# Side-chain recognition between an antibody Fv and RSc0270

The target was the UPF0225 protein RSc0270: MTRALPAPAPTAACPCGAGAYGRCCGPFHAGDAVPATAEQLMRSRYSAYVLHDTAYLRRTWHPSTCPTDLERGEADAPATRWLGLDVKRHTQQDPTHATVEFVARYKVGGRAHRLHETSRFVRLDAGGAESPQGRWLYVDGDLT

The starting binder was an antibody Fv: VH: QITLKESGPTLVKPTQTLTLTCTFSGFSLSYFGYFVSWIRQPPGKALEWLASINYNNKETYNPSLKSRLTVTKDTSKNQVVLTMTNMDPVDTATYYCARLLGSGIDYWGQGTLVTVSS VL: DIQMTQSPSSLSTSVGDRVTITCRASQDISDNLAWYQQKPGKAPKLLIYDADILDSGVASRFSGSGSGTDFTFTISSLQPEDVATYFCQQHKKNKLTFGQGTKLEIK

Predicted complex (target, then binder):
């Protein structure tokens, strides 16, 4: 939580590419709004990776799949240069299950990489039950 | 600065279970898009992928070997563990762990030869 | 499952010669292909990724081309230190498939 980069100005381009930060991912990061769709959540999680906002990543991760060491090793981690995000498809299968297919491009150690993933999301209430009024959480993804 | 090292027994009897540990440094499996993969190479033969585990705990397995394989991780120790059941002399190979990113494998361990003696 | 067919399985040629090795994928893998060099007793070394991008520090005599299902690896002028086994590897859907390798020797 305390190791995130400073938030971009509200008028700056959002890291996810979908508009100005203050009208895109910023309200979700600040806790002023909750993503209404899995696509909004996925975009906000990509932006959180760019900003090193591990607290946001953790609170939006399904507890059964969330890494225990998300914050560890950051000082020695290889620098990642984020090149962009392309959301290919968002499908909501039912009121509490959705998938988002995307391509993220980035460089590590001078090598360009491409992650093509279809991510799964589940909507849970505060008690951990599936609910159409709950919050979307990232579960896991299949690479394509 | 990035290293992976395989450790475990170098001699296993037929029918026993092999357990190999990959200890790595210079990266974490909690980083977006990072995987650790296990690959083997019988002497003088082709490389064969066994299993991978990634940053969001997704396990993938070679379908022809899936019933014999388990891959797990301990992120607090930077370790990935491969378990392979019912070993046979045909499983004699050098076993590698490797880092996989979106463009493929970028770092390999030095490998460990596991001999399954009849 | 995606299968990789690599040819030739072995090749013996002279220093200074042009070497060509091919891989064919059983399905479209776009540019998700890498080429590796492996010397006896050593782990593989990455030469080319994304079909045609040379890894840092790799000699410019190495090159790759192709997309989809047909891929080519080339050494423009064979050097003595290039004696090794070369293989391709695809990485689509998080499942890795390797070519069987080409053993390159100098006659």
């Amino acid at each position: 939580m305390t190791r995130a980069l400073p938030a971009p100005a509200p008028t700056a381009a959002c890291p996810c590419g979908a508009g100005a930060y203050g009208r895109c991912c910023g309200p979700f990061h600040a806790g002023d709004a909750v993503p209404a769709t899995a696509e909004q959540l996925m975009r906000s999680r990509y932006s959180a990776y760019v900003l090193h906002d591990t607290a946001y990543l953790r609170r939006t991760w399904h507890p059964s799949t969330c890494p225990t060491d998300l914050e560890r090793g950051e000082a020695d981690a290889p620098a990642t240069r984020w090149l962009g995000l392309d959301v290919k498809r968002h499908t909501q299968q039912d009121p509490t299950h959705a998938t988002v297919e995307f391509v993220a491009r980035y460089k590590v150690g001078g090598r360009a990489h491409r992650l093509h993933e279809t991510s799964r999301f589940v909507r849970l209430d505060a008690g951990g039950a599936e609910s159409p009024q709950g919050r979307w959480l990232y579960v896991d993804g299949d690479l394509t | 600065q990035i290293t992976l090292k395989e450790s475990g027994p170098t001699l296993v009897k037929p029918t026993q279970t092999l357990t190999l540990t990959c200890t790595f440094s210079g990266f974490s499996l909690s980083y977006f898009g990072y995987f650790v993969s296990w690959i083997r190479q019988p002497p003088g033969k082709a490389l064969e992928w066994l299993a991978s585990i990634n940053y969001n705990n997704k396990e993938t397995y070679n379908p022809s070997l899936k019933s014999r394989l388990t891959v797990t991780k301990d992120t607090s120790k930077n370790q990935v563990v491969l378990t392979m059941t019912n070993m046979d002399p045909v499983d004699t190979a050098t076993y590698y762990c490797a880092r996989l990113l979106g463009s493929g494998i970028d770092y390999w361990g030095q490998g460990t030869l596991v001999t399954v003696s009849s | 499952d995606i299968q990789m067919t690599q040819s030739p399985s072995s090749l013996s040629t002279s220093v200074g010669d042009r070497v060509t090795i091919t891989c064919r994928a059983s399905q479209d893998i776009s540019d998700n292909l890498a080429w590796y060099q492996q010397k006896p007793g050593k782990a593989p070394k990455l030469l080319i990724y994304d079909a045609d991008i040379l890894d840092s520090g790799v000699a410019s005599r190495f090159s790759g081309s192709g997309s989809g299902t047909d891929f080519t690896f080339t050494i423009s002028s064979l050097q003595p230190e290039d004696v090794a086994t070369y293989f391709c590897q695809q990485h689509k859907k998080n499942k890795l498939t390797f070519g069987q390798g080409t053993k390159l020797e100098i006659k």

Nothing here was measured; all structures and outcomes were computed. Residues are numbered sequentially along each chain.

Heavy-chain Phe32, in CDR-H1, lay among target Tyr49, Trp82, Phe102, Ala104, Tyr106 and Leu115. CDR-H2 hydrogen-bonded to target Glu117 and Tyr138, and CDR-H3 rested on target His113. Heavy-chain Asp106 and light-chain Asp55 formed salt bridges with target Arg111. Each step was compared with the baseline, the best design up to that point.

## Step 1: heavy-chain G102V

With G102V, predicted target engagement fell far below the baseline. Gly102, in CDR-H3, had grazed target Tyr106, His113 and Arg114, whereas the variant could not be placed reliably. Valine branches next to the backbone, which may have strained this loop. Glycine stayed.

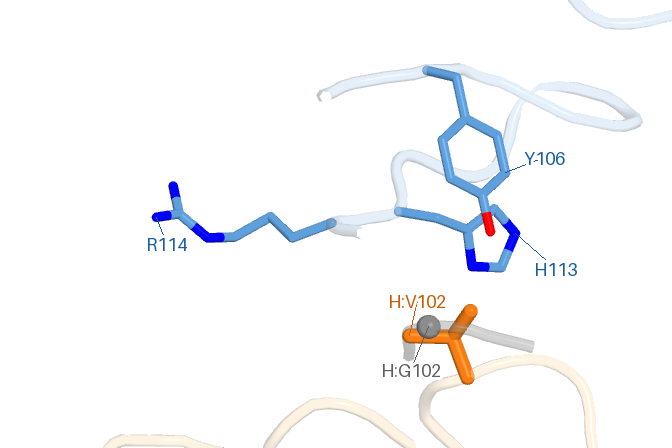
Heavy-chain G102V, with the old residue gray, the new one orange, and target Tyr106, His113 and Arg114 blue. In every panel, a dashed line is a polar contact in that particular model; a bond that most other predictions lack is treated as absent in the text.

## Step 2: heavy-chain S30W and S103P

What S30W and S103P did to predicted binding was weaken it. Ser30 had touched target Leu70, and Ser103 target His113. No dependable pose emerged to distinguish crowding by tryptophan from backbone restriction by proline, and both substitutions were dropped.

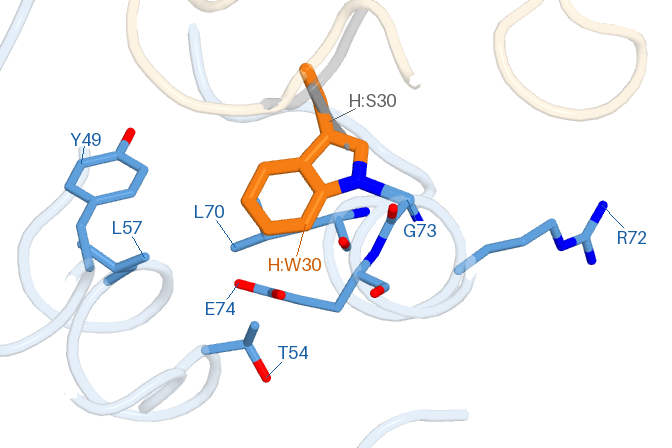
Heavy-chain S30W with target Tyr49, Leu57, Leu70 and Glu74.

## Step 3: heavy-chain S30A and light-chain D55T

When it came to S30A with D55T, modelled binding got far worse, and neither was kept. The variant had no trustworthy placement. Neutral threonine could not replace the salt bridge from Asp55 to target Arg111, a plausible cost, although the change beside target Leu70 may also have mattered.

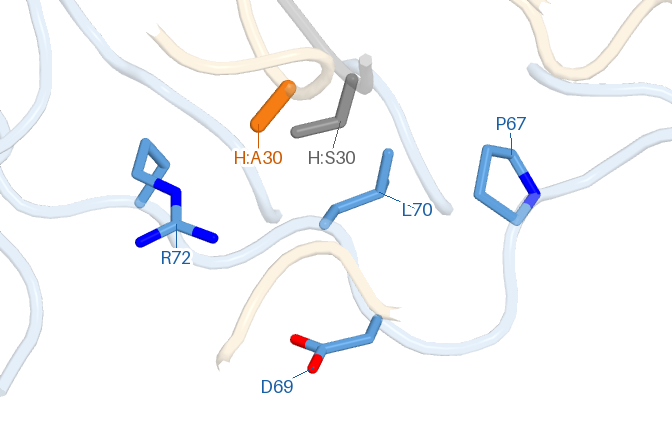
Heavy-chain S30A with target Pro67, Asp69, Leu70 and Arg72.

## Step 4: heavy-chain N56A

The predicted effect of N56A was improved engagement, and the variant became the baseline. Asn56 had hydrogen-bonded to target Tyr138 and touched Asp140. Alanine gave up that bond but nestled against target Trp61 and Tyr138, suggesting that a methyl group suited this aromatic surface better than an amide. Elsewhere, heavy-chain Phe35 and Tyr55 reached target Leu115, and the heavy-chain Gly33 backbone bonded to target Tyr106.

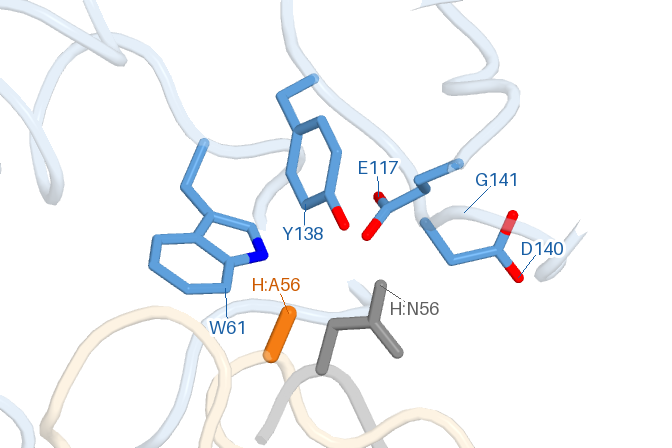
Heavy-chain N56A with target Trp61, Tyr138 and Asp140.

## Step 5: heavy-chain S103L

What S103L did was weaken computed binding greatly, so serine remained. Ser103 had held target His113 through packing and a backbone hydrogen bond, while leucine found no lasting partner. The heavy-chain Gly33 bond to target Tyr106 also vanished. The larger side chain probably unseated this part of CDR-H3.

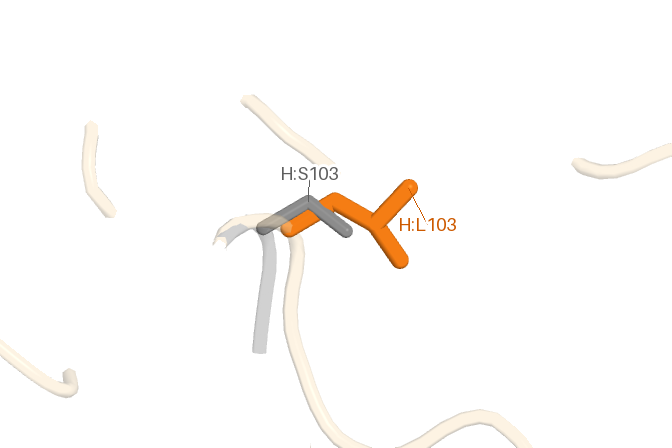
Heavy-chain S103L, with the old binder superimposed on the new pose.

## Step 6: heavy-chain S103F

As for S103F, predicted binding got worse, and the baseline stood. Phenylalanine still lay against target His113, but the backbone bond to it was lost, as was the heavy-chain Gly33 bond. Nonpolar bulk apparently could not compensate for the close approach that serine allowed.

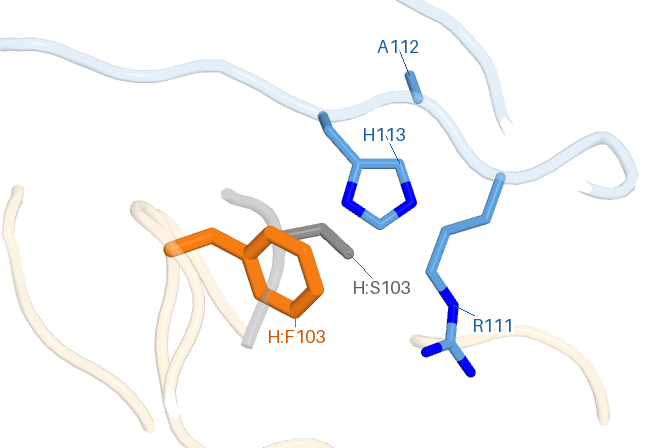
Heavy-chain S103F with target Arg111, Ala112 and His113.

## Step 7: heavy-chain S30Y and Y55V

Together, S30Y and Y55V reduced modelled engagement and were set aside. Tyr30 spread over target Tyr49, Leu70 and neighbours that serine had at most brushed. Val55 touched target Trp61 and Pro67 but lacked tyrosine's hydrogen bond to Glu117. The pose shifted, and heavy-chain Phe32 lost target Trp82, Ala104 and Tyr106, so new packing may have come at the expense of the aromatic core.

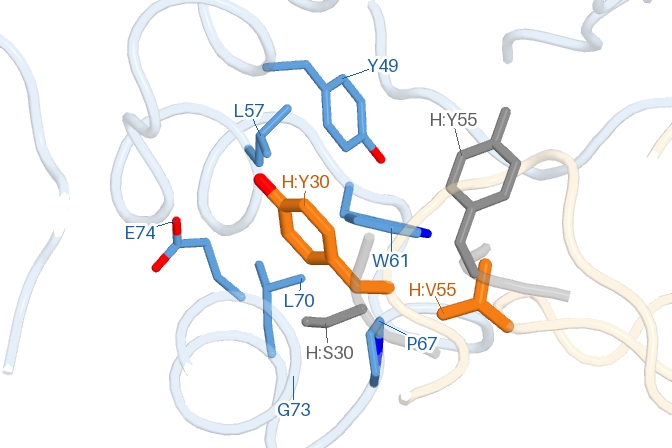
Heavy-chain S30Y and Y55V with target Tyr49, Trp61, Pro67 and Leu70.

## Step 8: heavy-chain F32P and L101I

What F32P and L101I did to expected binding was weaken it sharply, and neither was retained. Of the broad hydrophobic patch under Phe32, proline kept only target Tyr49. Ile101 preserved contact with target His113 and added Tyr106. Loss of the aromatic ring was the likelier cause, though it was not tested alone.

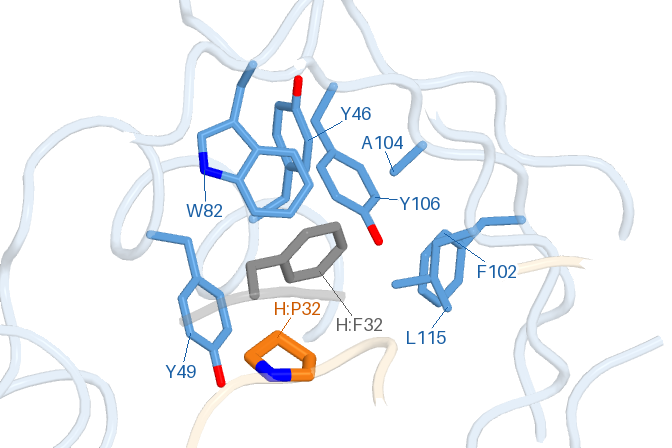
Heavy-chain F32P with target Tyr49, Trp82, Tyr106 and Leu115.

## Step 9: heavy-chain Y34W and light-chain D55S

When it came to Y34W with D55S, predicted binding got much worse, leaving the baseline unchanged. Tyr34 had leaned on target Val108, and Asp55 had paired with target Arg111. Without a reliable pose, neither the larger ring nor the missing charge could be singled out.

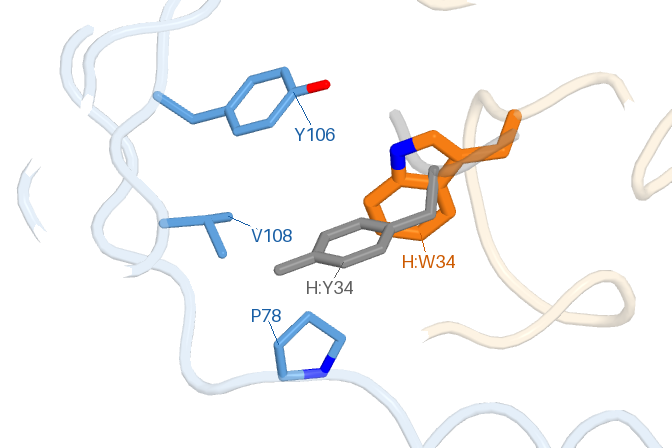
Heavy-chain Y34W with target Pro78, Tyr106 and Val108.

## Step 10: heavy-chain D106E and light-chain K92D

The computed effect of D106E with K92D was better engagement, and both were carried forward. Glu106 touched target Arg111 without the former salt bridge, while Asp92 only skimmed target Leu143, replacing a lysine with no steady partner. These contacts did not readily explain the gain. New hydrogen bonds from heavy-chain Ser30 to target Asp69 and from heavy-chain Tyr31 to target Thr80 may have contributed.

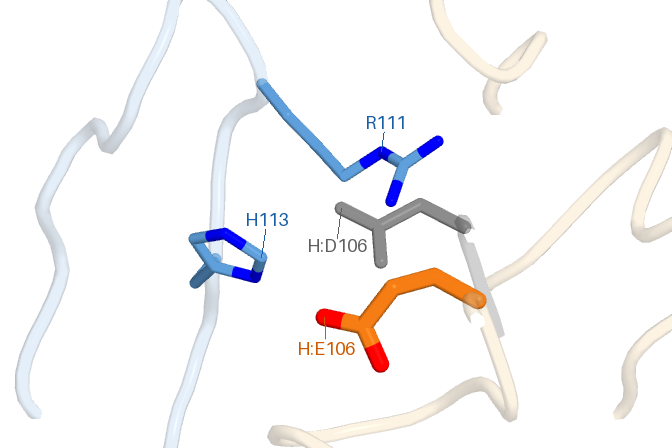
Heavy-chain D106E with target Arg111 and His113.

## Step 11: light-chain N32F and D55T

What N32F and D55T did was weaken predicted binding severely, and both were discarded. Asn32 had hydrogen-bonded to target Arg114 and the Thr144 backbone; phenylalanine merely lay against them and His116. Thr55 lost hold of target Arg111. Both substitutions removed polar pairings, and either could have been responsible.

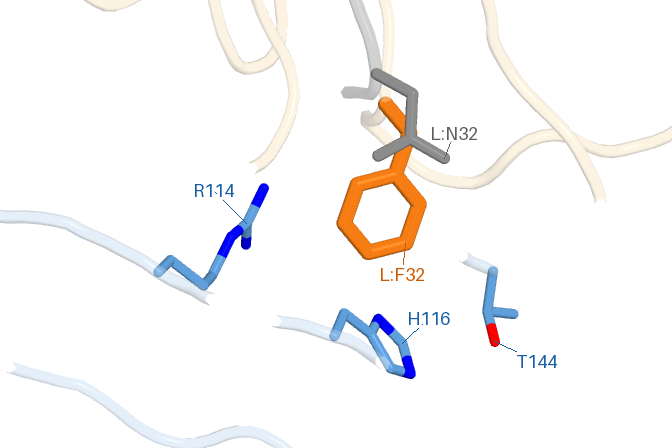
Light-chain N32F with target Arg114, His116 and Thr144.

## Step 12: heavy-chain G102Q

As for G102Q, modelled binding got better, giving a new baseline. Glycine had scarcely reached target Arg114 and Leu143. Glutamine packed against target His116 and Leu143 and hydrogen-bonded to the His116 backbone. Unlike valine, it is slender near the main chain and ends in an amide, which probably let it reach the target strand without disturbing the loop.

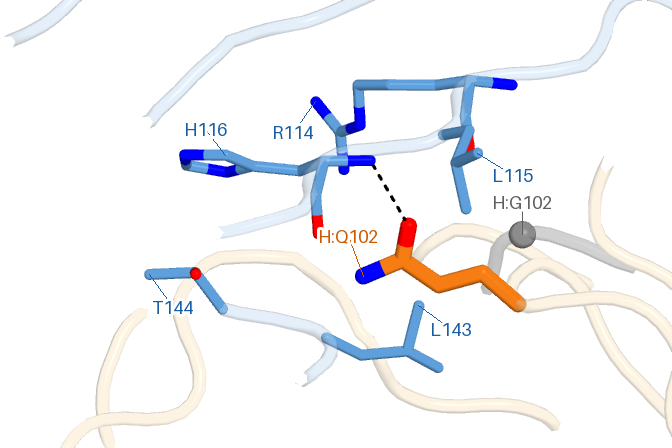
Heavy-chain G102Q with target Arg114, His116 and Leu143.

## Step 13: light-chain N94I

With N94I, predicted engagement dropped far below the baseline, so asparagine stayed. Asn94 had hydrogen-bonded to target Asp142 and the backbones of Gly141 and Leu143. Isoleucine offered only packing against Leu143, presumably leaving those polar groups unsatisfied. The salt bridge from light-chain Asp31 to target Arg114 also disappeared.

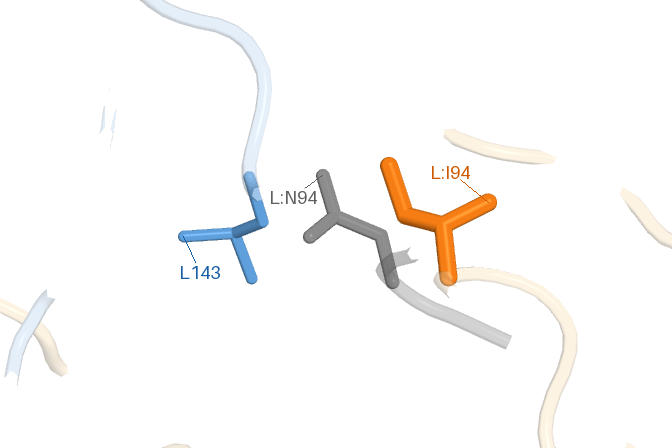
Light-chain N94I with target Leu143, the old binder superimposed on the new pose.

## Step 14: heavy-chain N54T and E106D

What N54T and E106D did to computed binding was strengthen it, and both were kept. Asn54 had brushed target Gly141, whereas threonine made no persistent contact. Glu106 had by then formed a salt bridge with target Arg111, which the restored aspartate maintained. The benefit may have been indirect, since heavy-chain Ser28 gained a hydrogen bond to the target Gly73 backbone and packing against Gly73 and Ala77.

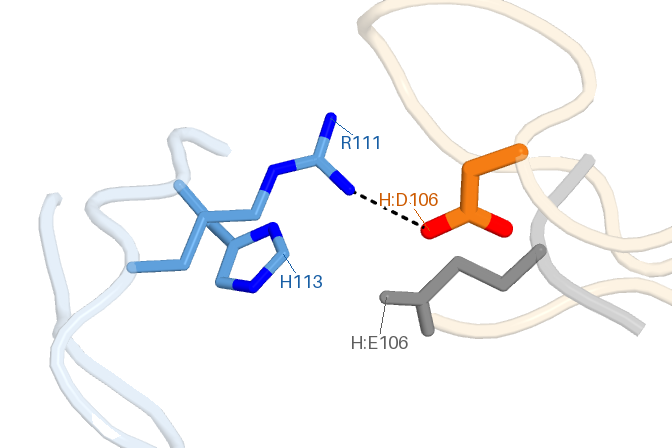
Heavy-chain E106D with target Arg111 and His113.

## Heavy-chain N54T, N56A and G102Q with light-chain K92D

The design from step 14 was the best overall, with a confidently modelled interface and far better predicted binding than the start: VH: QITLKESGPTLVKPTQTLTLTCTFSGFSLSYFGYFVSWIRQPPGKALEWLASITYANKETYNPSLKSRLTVTKDTSKNQVVLTMTNMDPVDTATYYCARLLQSGIDYWGQGTLVTVSS VL: DIQMTQSPSSLSTSVGDRVTITCRASQDISDNLAWYQQKPGKAPKLLIYDADILDSGVASRFSGSGSGTDFTFTISSLQPEDVATYFCQQHDKNKLTFGQGTKLEIK

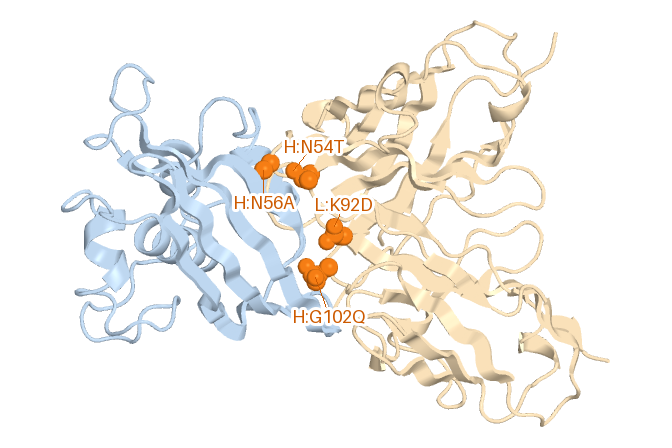
The whole final complex, with the target pale blue, the binder pale orange and side chains differing from the start as orange spheres.

The predictions favored an aromatic ring at heavy-chain 32, against target Tyr49, Trp82, Tyr106 and Leu115. In CDR-H2 they favored tyrosine at heavy-chain 55, bonding to target Glu117, and a small nonpolar residue at 56, beside target Trp61 and Tyr138. Preferred polar partners were glutamine at heavy-chain 102 and asparagine at light-chain 94 for the target backbone, and acids at heavy-chain 106 and light-chain 55 for target Arg111. Support for the aromatics and acids came only from paired substitutions.

The predictions disfavored valine at heavy-chain 102, hydrophobic bulk in place of heavy-chain Ser103, and trading the light chain's hydrogen bonds for nonpolar packing.